Biochemist: How does a small helical protein grip a surface where exposed tryptophans and other nonpolar side chains lie among charged groups? That is the problem at this site on a STAS/SEC14 domain-containing protein from Rhodocyclus.

The target sequence is: MILTDRQPHRVEVTVLGEFELADFKQFETLFDEVLAGDAPVDLYFDLRGMAGFTVDVAWEEVVFSRQHGKDFRRIAVIAEHRWEAWAVWLTKLSAQAELRVFADEEGARGWLAGAL

The starting minibinder, 73 residues long, is: NEEEREAQEFIMELMEIVYEAFRSGKISKREARRLARRMRRKLRSMNLSERNRELLEVMIDRMLEILLEIADQ

Co-folded model of the target and the binder:
């Protein structure tokens, strides 16, 4: 499941347990709403509570990235251990956006709010 | 089901390869290409739907791109 929060120009997602197709589609709906308001969009993903993901999420991510490859500015990922590999994996999907991995919320939010 | 589980395990194996290379910072372009060939060979031996086969081919290509970038550093 996911928890979501809508900010001006930013979508915030916290993953809890299994990241399933319904969760990804919930994220996509929110992303489309924020994008319609003003592009590009910042993303904030907290993966510390993620236990895994389903194969259909992996496919949906590929489709989503191909569809929105120029719609991102900054993608902040909070991850530990092997979910850092998933963040590294994502750097190839967002060649147009800046992506950084953080250990906590303060670093991620500071970067998304700053000029650096 | 069995196909879904096999595809998940394959993706996790690809991600573990990337994680190990990223963490060590040491992989050659030759080793990266060898790993991609190994995973393509494994994929050919799997009994998968056309849809899942296409996904796993994309995932192998992505793994190779990441490994080659690590090797360039």

Structural biologist: The structures and effects we discuss are a model's predictions, plausible but not verified by measurement. The binder starts with helix 1 against target F53, V55, A85, W86, V88 and W89, and helix 3 against target A58, W59, V62, W89, K92 and L93. Each variant is compared with the baseline, the best design so far, and only an improvement is carried forward.

Biochemist: What does the binder substitution F22D do?

Structural biologist: It is predicted to improve binding greatly. In helix 1, phenylalanine rests against target V88. Aspartate keeps that contact and adds a salt bridge to target K92, which suggests that this spot rewards a complementary charge more than a nonpolar ring. Other contacts shift too: binder I11 gains target V55 and A58, while binder L14 leaves target W89. D22 enters the baseline.

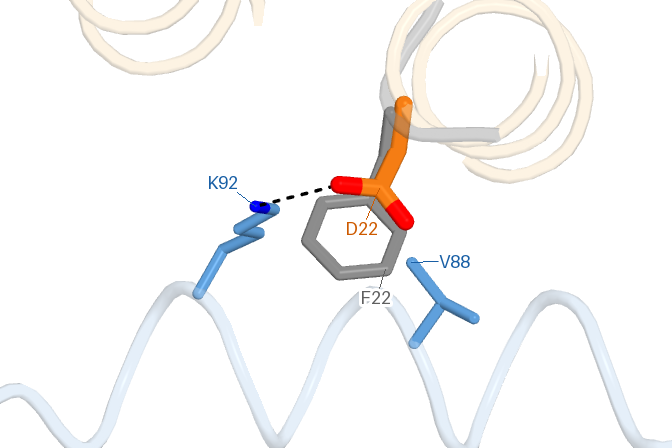
F22D beside target V88 and K92, with the old side chain in gray, the new one in orange and target residues in blue. Each close-up shows one of several predicted models, with close polar atoms joined by dashes; only those that persist from model to model count as bonds in the text.

Biochemist: What about A7K together with I11K?

Structural biologist: The pair is predicted to be strongly deleterious, leaving no reliable binding arrangement. In helix 1, A7 grazes target V55, and I11 sits against target F53, V55 and A58. Burying charge in that nonpolar patch is probably costly, though neither lysine can be blamed alone.

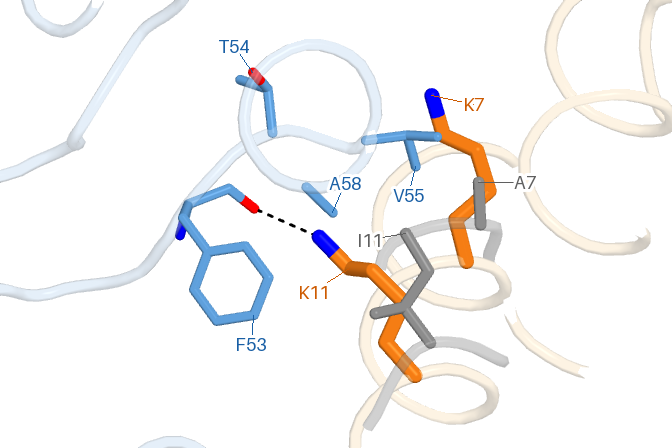
A7K and I11K with target F53, T54, V55 and A58.

Biochemist: And M63I with I66D, in helix 3?

Structural biologist: Together they are predicted to impair binding severely. Binder position 63 still touches target W89. At 66, isoleucine's packing against target W89 and K92 gives way to a hydrogen bond from aspartate to W89. That may be poor compensation for lost nonpolar contact, but this variant cannot separate the two substitutions.

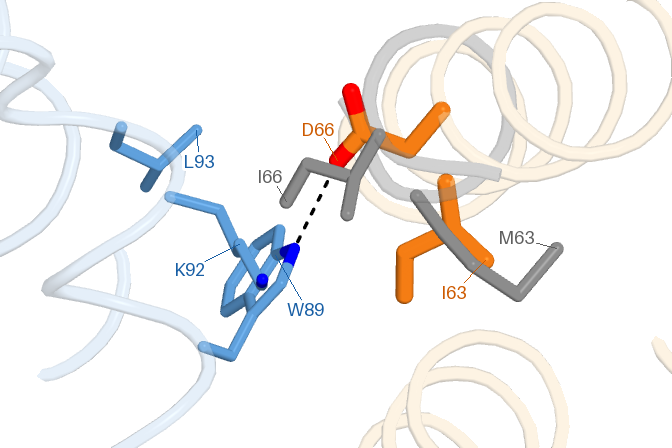
M63I and I66D with target W89, K92 and L93.

Biochemist: How does Q8V fare?

Structural biologist: It is predicted to be beneficial and joins the baseline. The helix 1 glutamine only brushes target E18, G52, F53, V55 and W83, whereas valine settles against F53 and T54. A compact nonpolar group seems to fit here better than a flexible amide.

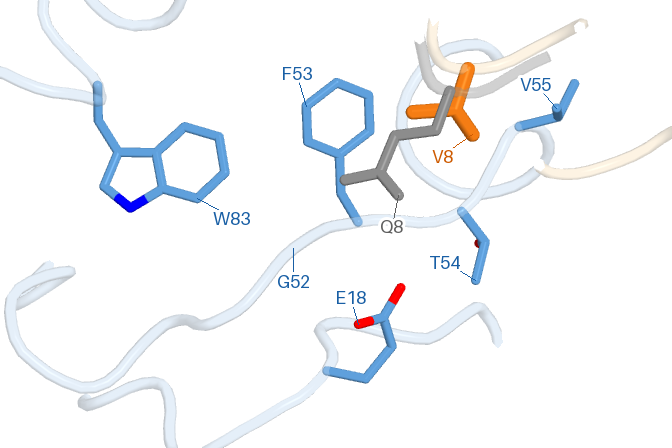
Q8V with target E18, G52, F53, T54, V55 and W83.

Biochemist: What does M63I do by itself?

Structural biologist: It is predicted to impair binding. Both side chains contact target W89, but the neighboring binder R62 loses its hydrogen bond to the backbone of target K92. Isoleucine branches close to the backbone, which may disturb how this part of helix 3 sits.

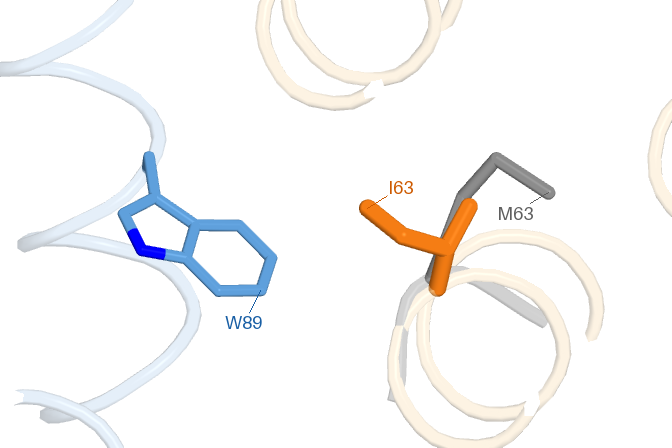
M63I beside target W89.

Biochemist: And M59D, in the same helix?

Structural biologist: That is predicted to be highly deleterious. The methionine lies against target A58 and W59, and with aspartate the binder can no longer be placed with confidence. A carboxylate would probably lose water there without finding a compensating partner.

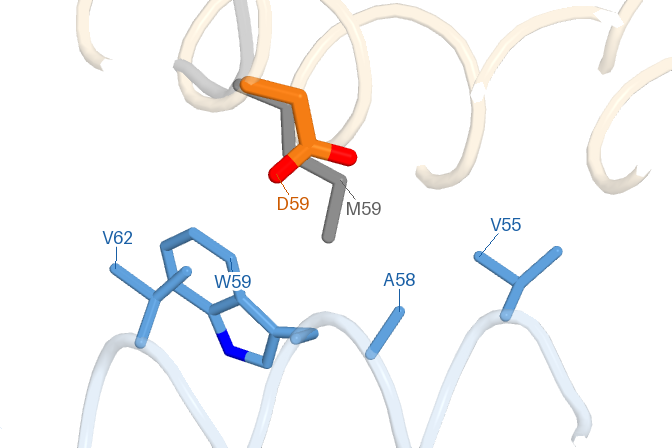
M59D overlaid on the earlier pose, with target V55, A58, W59 and V62.

Biochemist: What happens with E4F and V18W?

Structural biologist: They are predicted to impair binding sharply, and the docking becomes uncertain. In helix 1, E4 contacts target T54 and V55 and hydrogen-bonds to the V55 backbone, while binder V18 meets target W89. Phenylalanine's side chain cannot make that bond, and tryptophan may crowd W89. Either could be responsible.

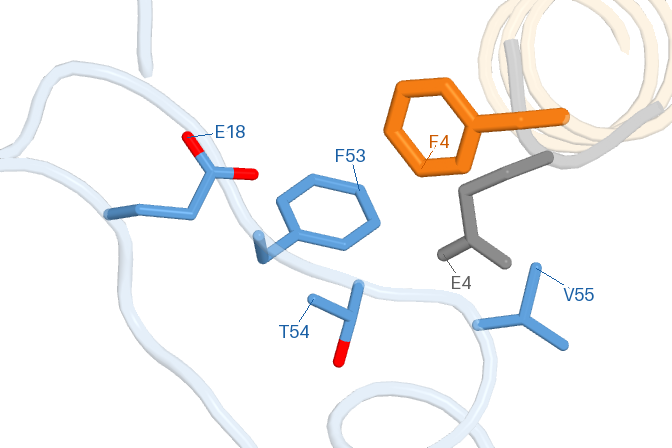
E4F overlaid on the earlier pose, with target E18, F53, T54 and V55.

Biochemist: How about I66P?

Structural biologist: A strongly deleterious effect is predicted. Isoleucine's contacts with target W89 and K92 disappear, and proline makes no lasting ones. Binder R51 also loses its salt bridge to target D56, and binder R62 its bond to the target K92 backbone. Proline lacks a backbone amide hydrogen, so it may distort helix 3.

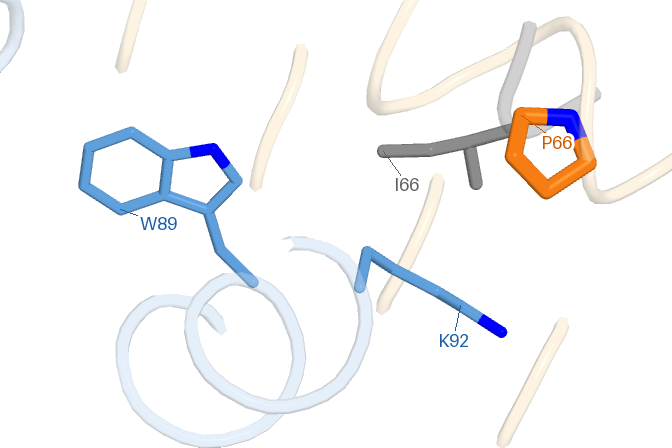
I66P with target W89 and K92.

Biochemist: What does N52V do?

Structural biologist: It is predicted to be deleterious. This helix 3 asparagine only skims target V55, and valine makes no consistent contact, although binder M59 gains target V62. The contacts do not really explain the decline.

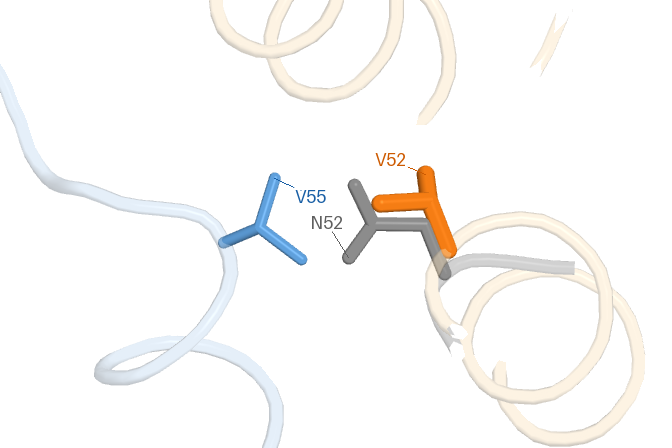
N52V near target V55.

Biochemist: And E16K, in helix 1?

Structural biologist: It is predicted to impair binding greatly, with no dependable pose remaining. The glutamate has only a glancing contact with target A85, too little to explain this. Charge reversal might affect longer-range electrostatics or the binder's own helix.

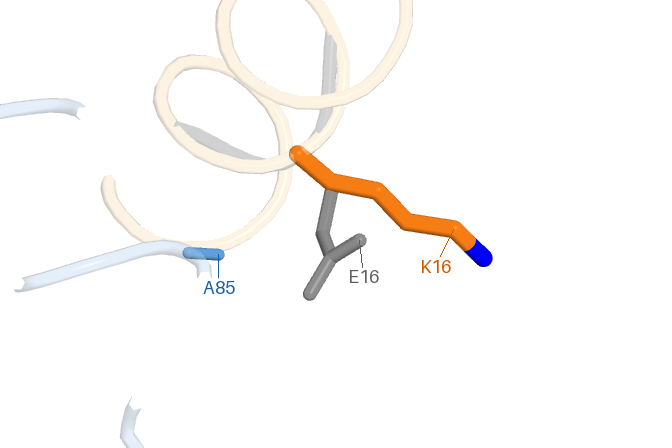
E16K overlaid on the earlier pose, with target A85.

Biochemist: What about L55I?

Structural biologist: This substitution is predicted to improve binding. In helix 3, leucine leans on target W59. Isoleucine keeps that contact and also reaches target V55. The two are isomers, so shape probably makes the difference. The baseline now includes I55.

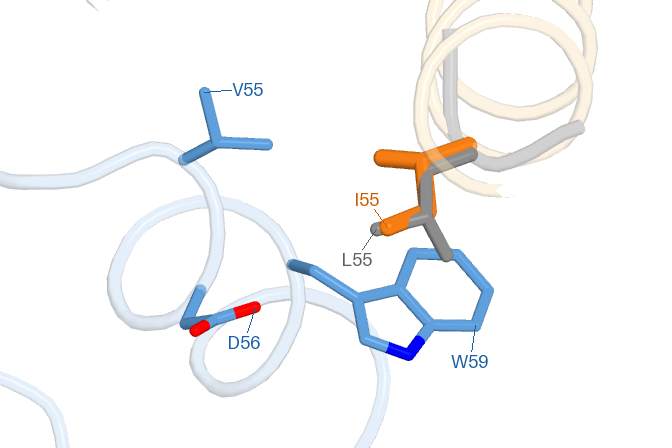
L55I with target V55, D56 and W59.

Biochemist: How does M63L compare?

Structural biologist: It is predicted to be neutral, so methionine stays. Leucine touches target W89 more lightly, at no evident cost. Since isoleucine keeps that contact yet fares worse, where the side chain branches may matter more than how closely it packs.

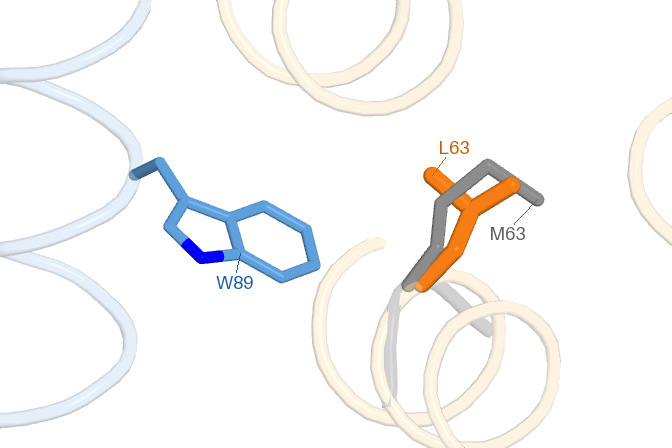
M63L beside target W89.

Biochemist: And E4W combined with M15L?

Structural biologist: The combination is predicted to be severely deleterious, and no trustworthy complex emerges. It removes the glutamate that bonds to the target V55 backbone, along with a helix 1 methionine nestled among target F53, A85, W86 and W89. Both variants replacing binder E4 fare badly, which hints at its importance, but neither isolates it.

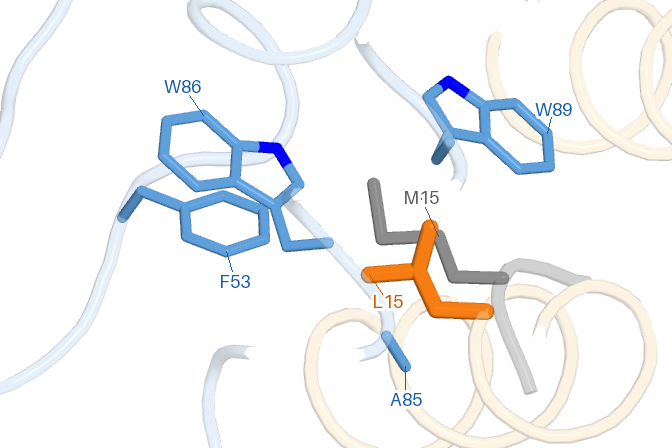
M15L with target F53, A85, W86 and W89.

Biochemist: What about M15F with M59L?

Structural biologist: These are predicted to be beneficial, and both enter the baseline. Binder F15 retains methionine's contacts with target F53, A85, W86 and W89, a largely aromatic setting that may suit a ring. Binder L59 only brushes target A58, V62 and W89, where methionine rests on target A58 and W59. Binder M12 also gains target W83. Neither substitution can take the credit alone.

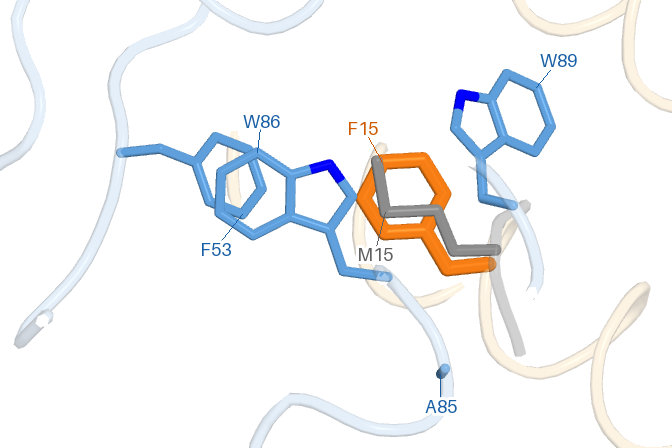
M15F with target F53, A85, W86 and W89.

Biochemist: What does L59F then do?

Structural biologist: It is predicted to impair binding. Phenylalanine makes fuller contact than leucine, meeting target A58, W59, V62 and W89, but binder I11 loses target A58. The ring may intrude on its neighbor's space, so more contact at one position need not help the whole interface.

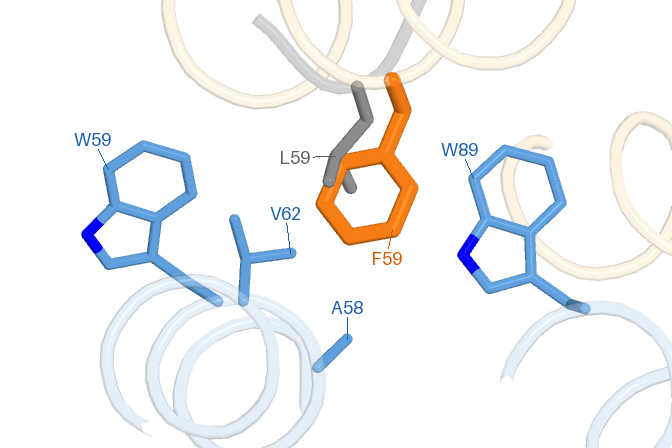
L59F with target A58, W59, V62 and W89.

Biochemist: And E16Q?

Structural biologist: It is predicted to be strongly deleterious. In this baseline the glutamate rests against target A85, while glutamine has no stable target contact. That small change hardly explains the effect. Taken with E16K, it suggests that the negative charge matters, even without a salt bridge to the target.

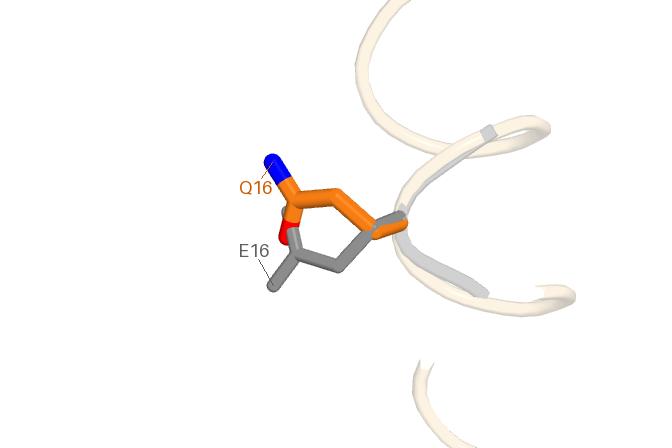
E16Q with the old binder overlaid on the new pose and no target residue near enough to draw.

Biochemist: How does Y19I fare?

Structural biologist: The prediction is that it impairs binding. In helix 1, both residues contact target E84, A85 and V88, but only tyrosine hydrogen-bonds to E84. A new salt bridge from binder R23 to target E84 apparently fails to make up for that.

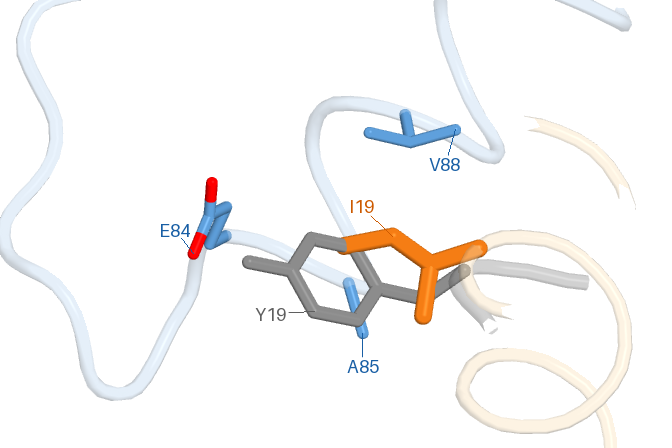
Y19I with target E84, A85 and V88.

Biochemist: What about A7F?

Structural biologist: It is predicted to impair binding severely, leaving the binder's placement unclear. Alanine makes only slight contact with target V55, but that need not mean there is space to fill. Crowding would fit both this result and the variant containing A7K.

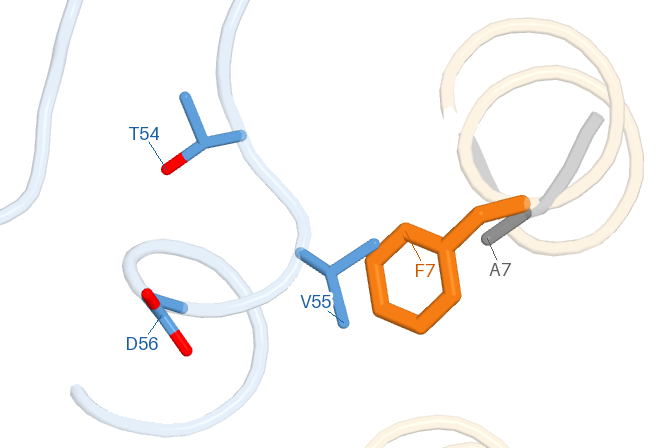
A7F overlaid on the earlier pose, with target T54, V55 and D56.

Biochemist: And Y19E?

Structural biologist: It is predicted to be highly deleterious, with no convincing bound arrangement. Tyrosine's hydrogen bond to target E84 and its ring against target A85 and V88 are exchanged for a charge that probably repels E84. That could explain a larger penalty than with isoleucine, which preserves the packing.

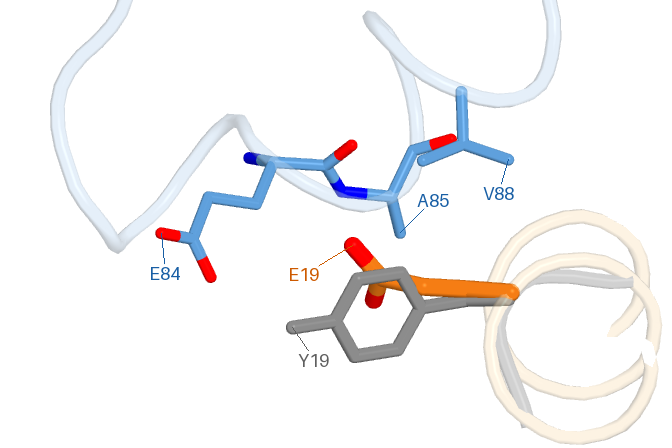
Y19E overlaid on the earlier pose, with target E84, A85 and V88.

Biochemist: Which design comes out best overall?

Structural biologist: The one carrying Q8V, M15F, F22D, L55I and M59L. It is predicted to bind far better than the starting design, and its interface is modelled with confidence.

Its sequence is: NEEEREAVEFIMELFEIVYEADRSGKISKREARRLARRMRRKLRSMNLSERNREILEVLIDRMLEILLEIADQ

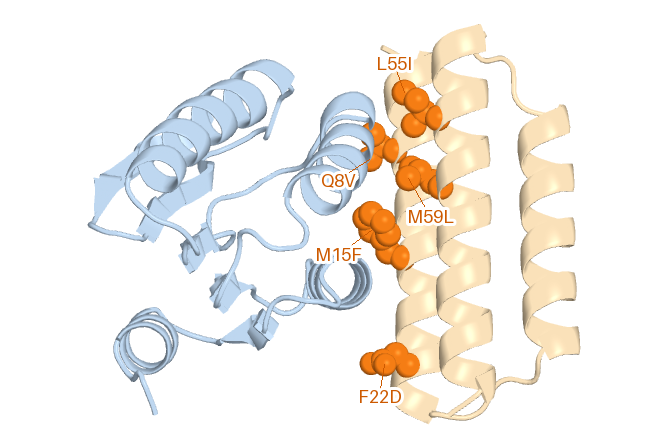
The final complex, with the target in pale blue, the binder in pale orange and side chains that differ from the start as orange spheres.

Biochemist: So what does this target want from a binder?

Structural biologist: The predictions favor a closely fitted nonpolar face with specific polar partners around it. On helix 1, binder V8, I11, M12 and F15 cover target F53, while binder F15 and V18 meet target W89. On helix 3, they favor isoleucine at 55 against target V55 and W59, a moderately sized nonpolar residue at 59, methionine or leucine at 63, and isoleucine at 66 against target W89 and K92.

Among polar groups, they favor binder D22 paired with target K92, binder Y19 bonded to target E84, and glutamate at 16, for less clear reasons. The best model also keeps hydrogen bonds from binder E4 and R62 to the target backbone, and a salt bridge from binder R51 to target D56.

They disfavor charge within the nonpolar face, an acid facing target E84, and proline at binder position 66. They also argue against phenylalanine at binder positions 7 and 59, valine at 52 and isoleucine at 63, so nonpolar character appears to help only where the shape fits.